The target is the bacterial RQC P-site tRNA stabilizing factor: MRLDIFLSDSRLIKRRTLAKKACEDGRVYVDGQRAKASKNIRAGQRIEIDFFSKSLEVEVLDIPKGNVKKQEAINLYKVLKEKTKRTGFL

The starting design is a 92-residue minibinder: QLPWERKYSDLLSMMFTPEDIKFMFYYIKNPDELTAEDAIYLINMRNDFKSTIERRAKVFSKEELELAEEFIEMLTRVIKKFKKREGISNNQ

Co-folded model of the target and the binder:
Amino acid sequence: MRLDIFLSDSRLIKRRTLAKKACEDGRVYVDGQRAKASKNIRAGQRIEIDFFSKSLEVEVLDIPKGNVKKQEAINLYKVLKEKTKRTGFL
Amino acid sequence: QLPWERKYSDLLSMMFTPEDIKFMFYYIKNPDELTAEDAIYLINMRNDFKSTIERRAKVFSKEELELAEEFIEMLTRVIKKFKKREGISNNQ
Repeated sequence: MRLDIFLSDSRLIKRRTLAKKACEDGRVYVDGQRAKASKNIRAGQRIEIDFFSKSLEVEVLDIPKGNVKKQEAINLYKVLKEKTKRTGFL
Repeated sequence: QLPWERKYSDLLSMMFTPEDIKFMFYYIKNPDELTAEDAIYLINMRNDFKSTIERRAKVFSKEELELAEEFIEMLTRVIKKFKKREGISNNQ
């Protein structure tokens, strides 16, 4: 599955077009490397998202095969690490 | 989340967590509650968002740019109100 589709299906980033922009802005890493929106991802890979307030690292648990309900989206990944950024807090 | 907030929240999600978005909307709705500590944080959020929109303007739709400018203005009003309220305390 494309990275931008996974980010939107998982609701980590609300819409695919915004997930694509986040990748283009260099905010998204897969297995420690900056990733294009088109990168194919699979279960077991680690995605890091560089938000304003924190770096969020998740493990991909499942690749959806159809439509993802909002309540089920959190089941697609597991949060591994959150790292607070100095841009907002110490 | 109120219906009018959703259009801004979707745009903001490219660089802000749900917690960040709730924080910004809380002070948009409750500007008189803004503390000095939270004002520093809110100023940094507004500035970083504005910089991102300006740097990436050509990849955003006209509608997305209009939403971004509206939201930046809402944050700017909250910050201006805080600075006016605290202008006396900045005599240091």

The site has a charged flank and an aromatic centre. The binder's first helix lays Met14 against target Leu18, Lys21 and Ala22, while binder Arg55 and Arg56 pair with target Asp25. Target Phe52, on a loop, is surrounded by binder Phe16 and four residues of the third helix: Tyr41, Asn44, Met45 and Asp48. All structures and binding changes described here are computed predictions, not experimental observations.

The first candidate changes aspartate 20 to glutamate and tyrosine 41 to lysine, a pair predicted to be deleterious. In the parent, meaning the best design so far, Asp20 of the second helix hydrogen-bonds to target Ser53, and Tyr41 rests against target Phe52, Gly88 and Phe89. The candidate cannot be placed reliably on the target, so disruption of either contact is only an inference.

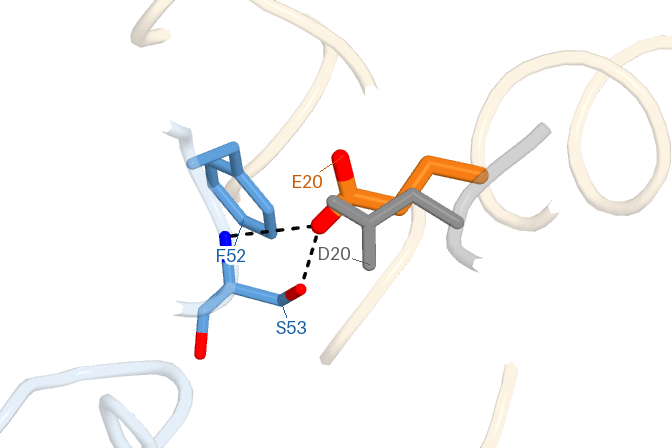
Aspartate 20 to glutamate beside target Phe52 and Ser53, with the old side chain gray, the new one orange and target residues blue. Dashes in these pictures mark polar contacts in a single prediction; the description keeps to bonds found in a majority of the models.

Changing serine 13 to threonine and arginine 56 to tyrosine is also predicted to be deleterious. The parent's Ser13 touches target Lys14, and its Arg56 bonds to both Asp25 and the Glu24 backbone of the target. Tyrosine cannot supply the salt bridge, but the new geometry is too uncertain to assign blame.

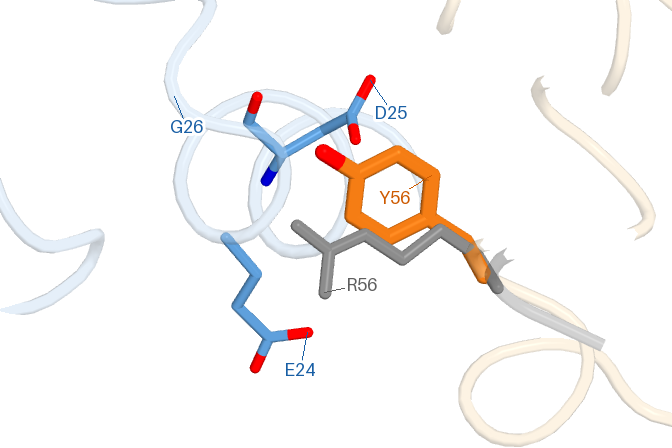
Arginine 56 to tyrosine, overlaid on the parent's pose, with target Glu24, Asp25 and Gly26.

Tyrosine 41 to valine, made alone, is predicted to be beneficial. Valine gives up the ring's contacts and meets target Thr87 instead. Nearby, binder Ile40 gains contact with target Gly88, and binder Asn44 adds a hydrogen bond to the target's Phe89 backbone. The smaller side chain plausibly lets this stretch of target settle against the third helix. This candidate becomes the parent.

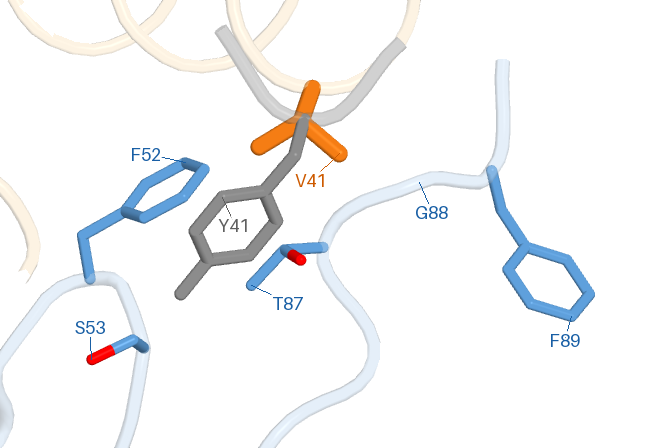
Tyrosine 41 to valine, with target Phe52, Ser53 and Thr87 through Phe89.

Combining asparagine 44 to glutamate with aspartate 48 to histidine is predicted to be deleterious. Both new residues still touch target Phe52, but position 44 no longer hydrogen-bonds to the backbone of target Thr87 and Phe89. The neighbouring contacts of binder Ile40 and Val41 disappear, as does a salt bridge from binder Asp10 to target Lys14.

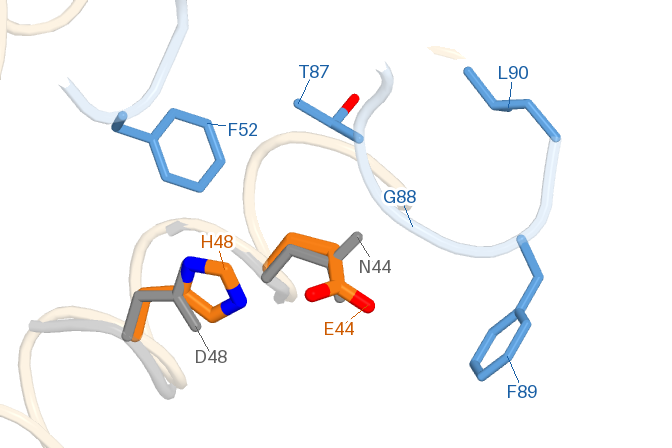
Asparagine 44 to glutamate and aspartate 48 to histidine, with target Phe52 and Thr87 through Leu90.

By itself, aspartate 48 to histidine is again predicted to be deleterious. Contact with target Phe52 persists, yet binder Val41 leaves target Thr87, and binder Asn44 and Arg56 each lose a hydrogen bond to the target backbone. The bulkier ring may be accommodated at its neighbours' expense.

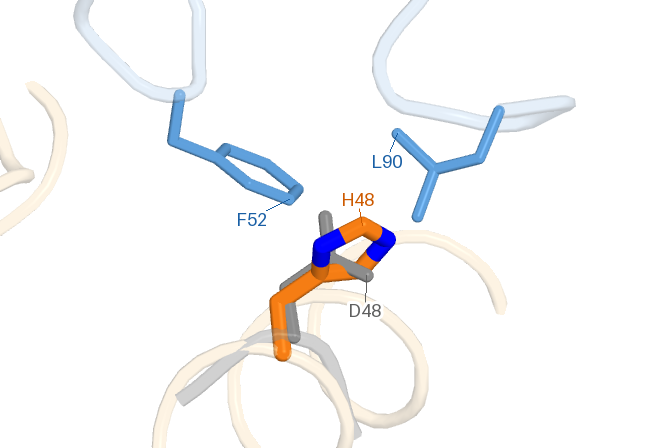
Aspartate 48 to histidine, with target Phe52 and Leu90.

A strongly deleterious effect is predicted for valine 41 to arginine with aspartate 48 to serine. No dependable arrangement of the complex emerges. A long cation may fit poorly where valine meets target Thr87, though its effect cannot be separated from the change beside target Phe52.

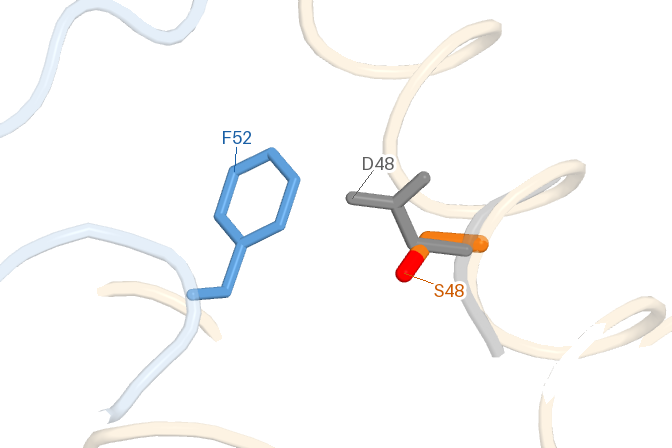
Aspartate 48 to serine, superimposed on the parent's pose beside target Phe52.

Methionine 14 to tryptophan is predicted to be deleterious. The indole keeps methionine's contacts with target Leu18, Lys21 and Ala22 and extends to Asp25 and Arg27, so lost packing does not explain the result. Perhaps a flexible chain suits this spot better than a rigid ring that crowds charged groups.

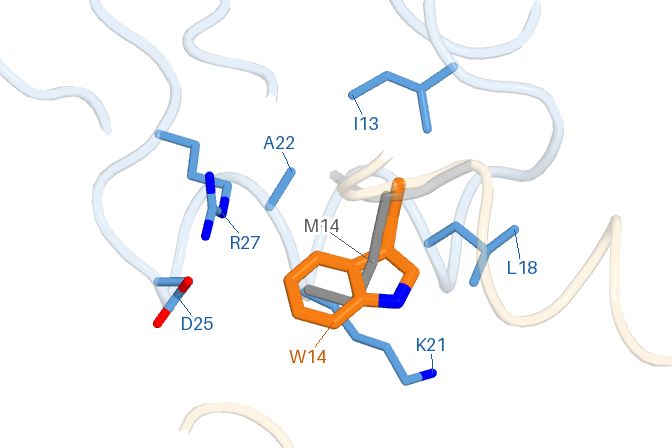
Methionine 14 to tryptophan among target Ile13, Leu18, Lys21, Ala22, Asp25 and Arg27.

Together, asparagine 44 to histidine and methionine 45 to valine are predicted to be strongly deleterious. Both parent residues help enclose target Phe52, and Asn44 also holds the target backbone. Short, branched valine could leave a gap, and histidine could miss those hydrogen bonds, but there is no trustworthy structure to check.

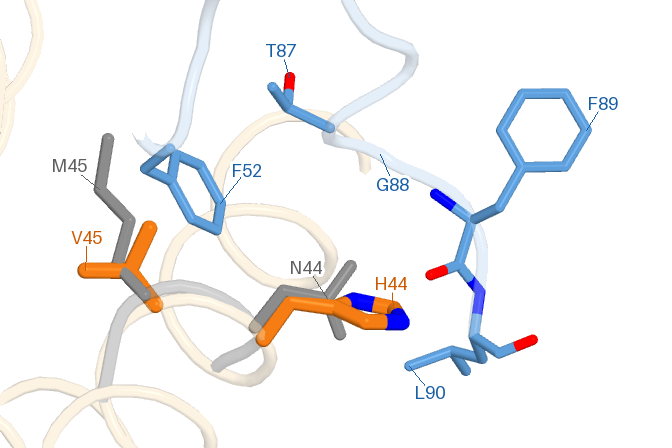
Asparagine 44 to histidine and methionine 45 to valine, overlaid on the parent's pose, with target Phe52 and Thr87 through Leu90.

For glutamate 19 to arginine with aspartate 48 to tyrosine, the prediction is likewise strongly deleterious. Binder Glu19, in the second helix, has no stable contact with the target, whereas Asp48 adjoins target Phe52. Crowding by tyrosine would agree with the histidine result, although the candidate's placement is unresolved.

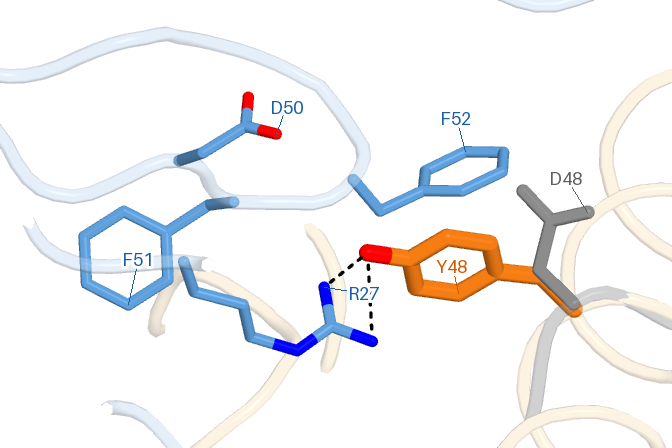
Aspartate 48 to tyrosine, with target Arg27, Asp50, Phe51 and Phe52.

Aspartate 20 to valine with phenylalanine 60 to glutamate is predicted to be strongly deleterious. Valine cannot keep the side-chain hydrogen bond to target Ser53, and glutamate removes a ring that lies against target Lys21 from a binder loop. An acid might pair with that lysine, but the modelled complex is too uncertain to show it.

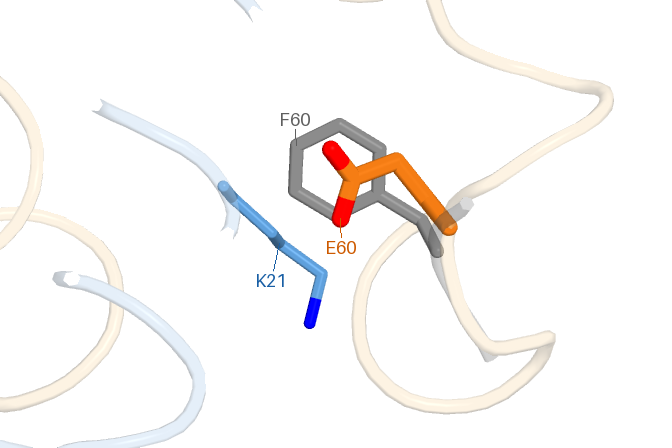
Phenylalanine 60 to glutamate, placed on the parent's pose beside target Lys21.

Aspartate 48 to serine, now joined by valine 59 to leucine, is predicted to be beneficial. Serine stays against target Phe52 without putting a charge beside the ring. At the end of the third helix, where valine touches target Lys21, leucine reaches target Glu24 and its backbone hydrogen-bonds to that lysine. Either substitution could be responsible, and both pass into the new parent.

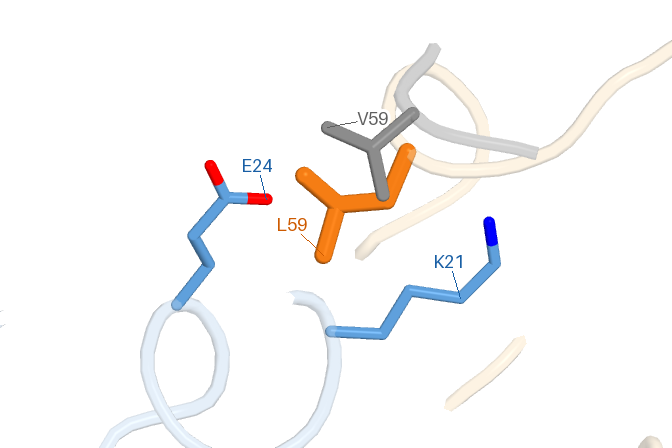
Valine 59 to leucine, with target Lys21 and Glu24.

Pairing serine 9 to aspartate with asparagine 44 to glutamate is predicted to be strongly deleterious. Position 9, in the first helix, goes from no persistent contact to merely grazing target Lys14, while binder Asp10 loses its salt bridge to that lysine. Glu44 keeps target Phe52 but forfeits the backbone hydrogen bonds, and binder Ile40 and Val41 lose their contacts. A hydrogen bond gained between binder Thr52 and target Arg27 evidently does not compensate.

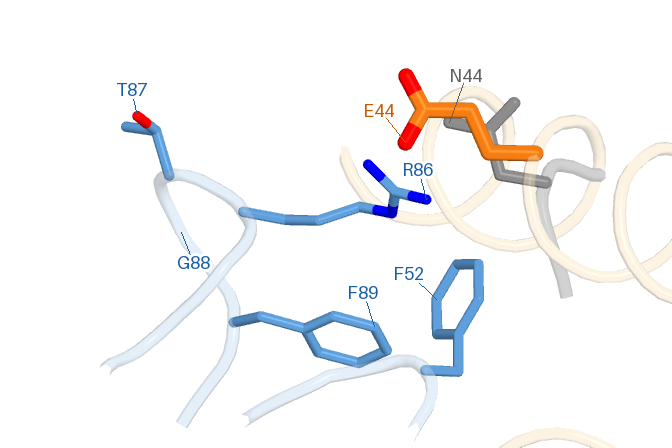
Asparagine 44 to glutamate, with target Phe52 and Arg86 through Phe89.

Serine 48 to methionine with leucine 59 to tyrosine is also predicted to be strongly deleterious. Methionine still touches target Phe52; tyrosine retains the backbone bond to target Lys21 but loses Glu24. That loss, or excess bulk at position 48, may account for the decline.

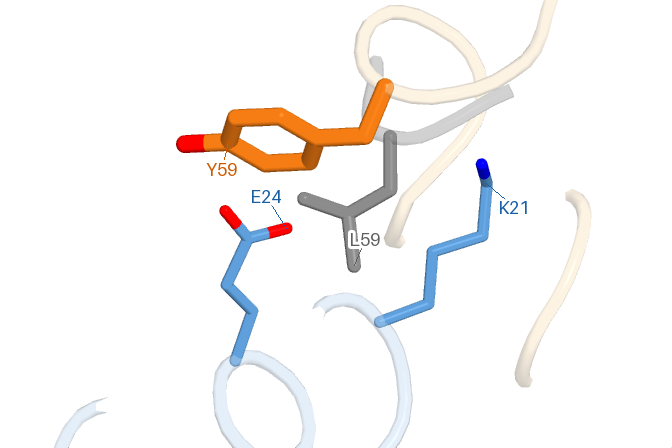
Leucine 59 to tyrosine, with target Lys21 and Glu24.

A beneficial effect is predicted for asparagine 44 to glutamate with arginine 56 to leucine. Glu44 remains on target Phe52 and trades its backbone hydrogen bonds for a salt bridge to target Arg86. Binder Val41 shifts from target Thr87 to Arg86 and Phe89, and binder Ile40 leaves target Gly88. Leu56 gives up the salt bridge to target Asp25 but lies against both that residue and Lys21. Earlier Glu44 candidates lack the Arg86 bridge, which suggests that this glutamate's value depends on its context. Both substitutions are carried forward, with the credit undivided.

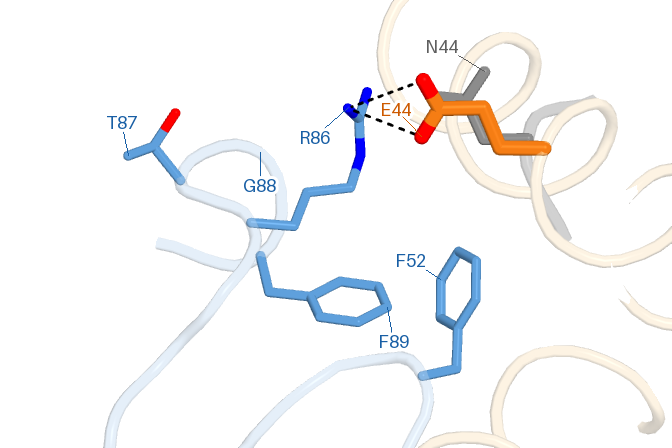
Asparagine 44 to glutamate beside target Phe52, Arg86, Thr87, Gly88 and Phe89.

In this new parent, leucine 56 to tryptophan is predicted to be strongly deleterious. Tryptophan touches and hydrogen-bonds to target Asp25 but abandons Lys21, and binder Val41 loses target Arg86. The large ring may shift the seating of the whole helix.

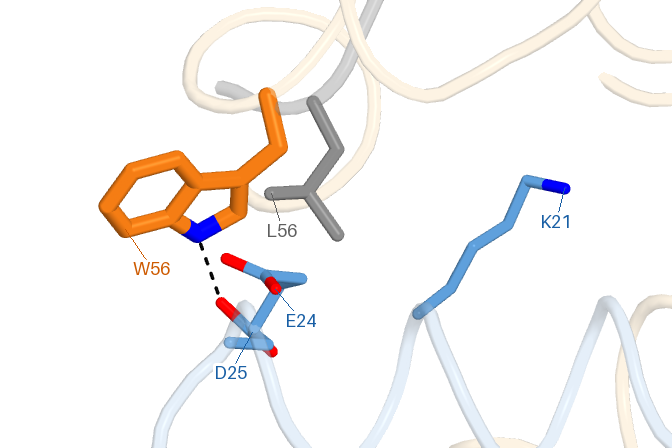
Leucine 56 to tryptophan, with target Lys21, Glu24 and Asp25.

Methionine 15 to glutamate with leucine 56 to arginine is predicted to be deleterious. Glu15, in the first helix, keeps the backbone bond to target Phe52 and adds a salt bridge to its contact with target Arg27. Arg56 regains the bridge to target Asp25, but leaves Lys21 and approaches the like-charged Arg34. Binder Asp10 gains target Arg15, while binder Val41 loses target Phe89. The added ion pairs may not repay the cost of shedding water and nonpolar contact.

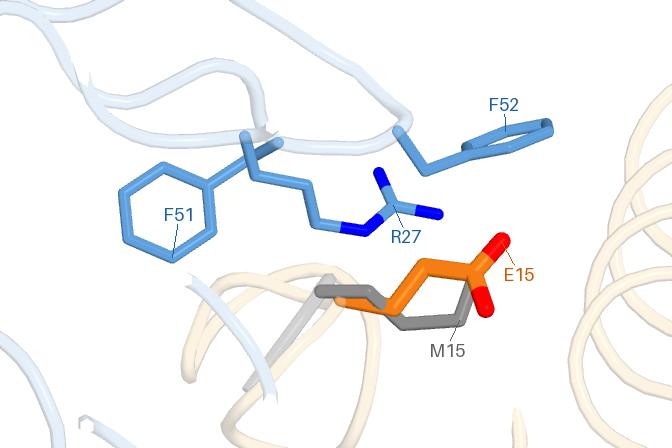
Methionine 15 to glutamate, with target Arg27, Phe51 and Phe52.

Leucine 56 to glutamate is predicted to be strongly deleterious. Packing against target Lys21 and Asp25 gives way to a carboxylate close to that aspartate, and binder Val41 again loses target Arg86. Charge repulsion probably compounds the loss of leucine's fit.

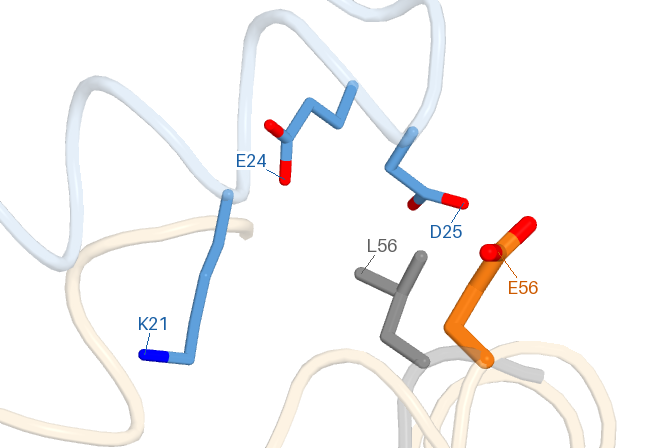
Leucine 56 to glutamate, with target Lys21, Glu24 and Asp25.

The best design overall carries Val41, Glu44, Ser48, Leu56 and Leu59, and is predicted to be a large improvement on the start.

Its sequence is: QLPWERKYSDLLSMMFTPEDIKFMFYYIKNPDELTAEDAIVLIEMRNSFKSTIERLAKLFSKEELELAEEFIEMLTRVIKKFKKREGISNNQ

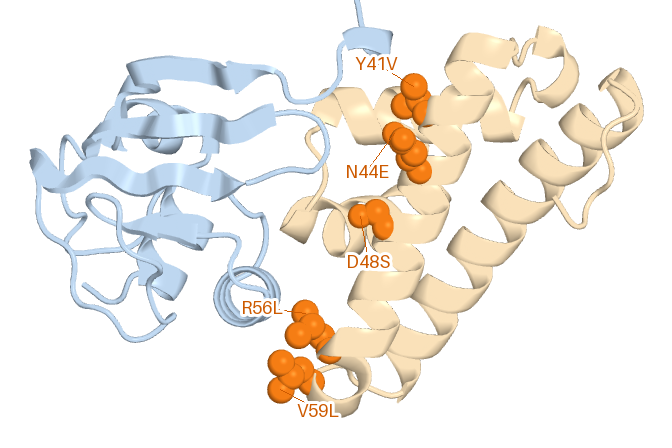
The final complex, with the target pale blue, the binder pale orange and side chains that differ from the start as orange spheres.

The predictions favor a binder that encloses target Phe52 without crowding it, using Phe16, Glu44, Met45, a small residue such as serine at 48, and a backbone hydrogen bond from Met15. They favor compact valine at 41, and accept glutamate at 44 in the setting where it reaches target Arg86. Along the target helix bearing Lys21, Glu24 and Asp25, they favor medium-sized nonpolar side chains, namely binder Met14, Leu56 and Leu59, alongside the retained Phe60. Polar contacts border this packing: binder Asp10 with target Lys14 and Arg15, binder Asp20 with target Ser53, binder Arg55 with target Asp25, and binder Glu64 with target Lys21.

The predictions disfavor tryptophan at binder position 14 or 56, an acid at 56, and histidine at 48. On the weaker evidence of paired substitutions, they also disfavor other bulky residues at 48, long cations at 41 and tyrosine at 59.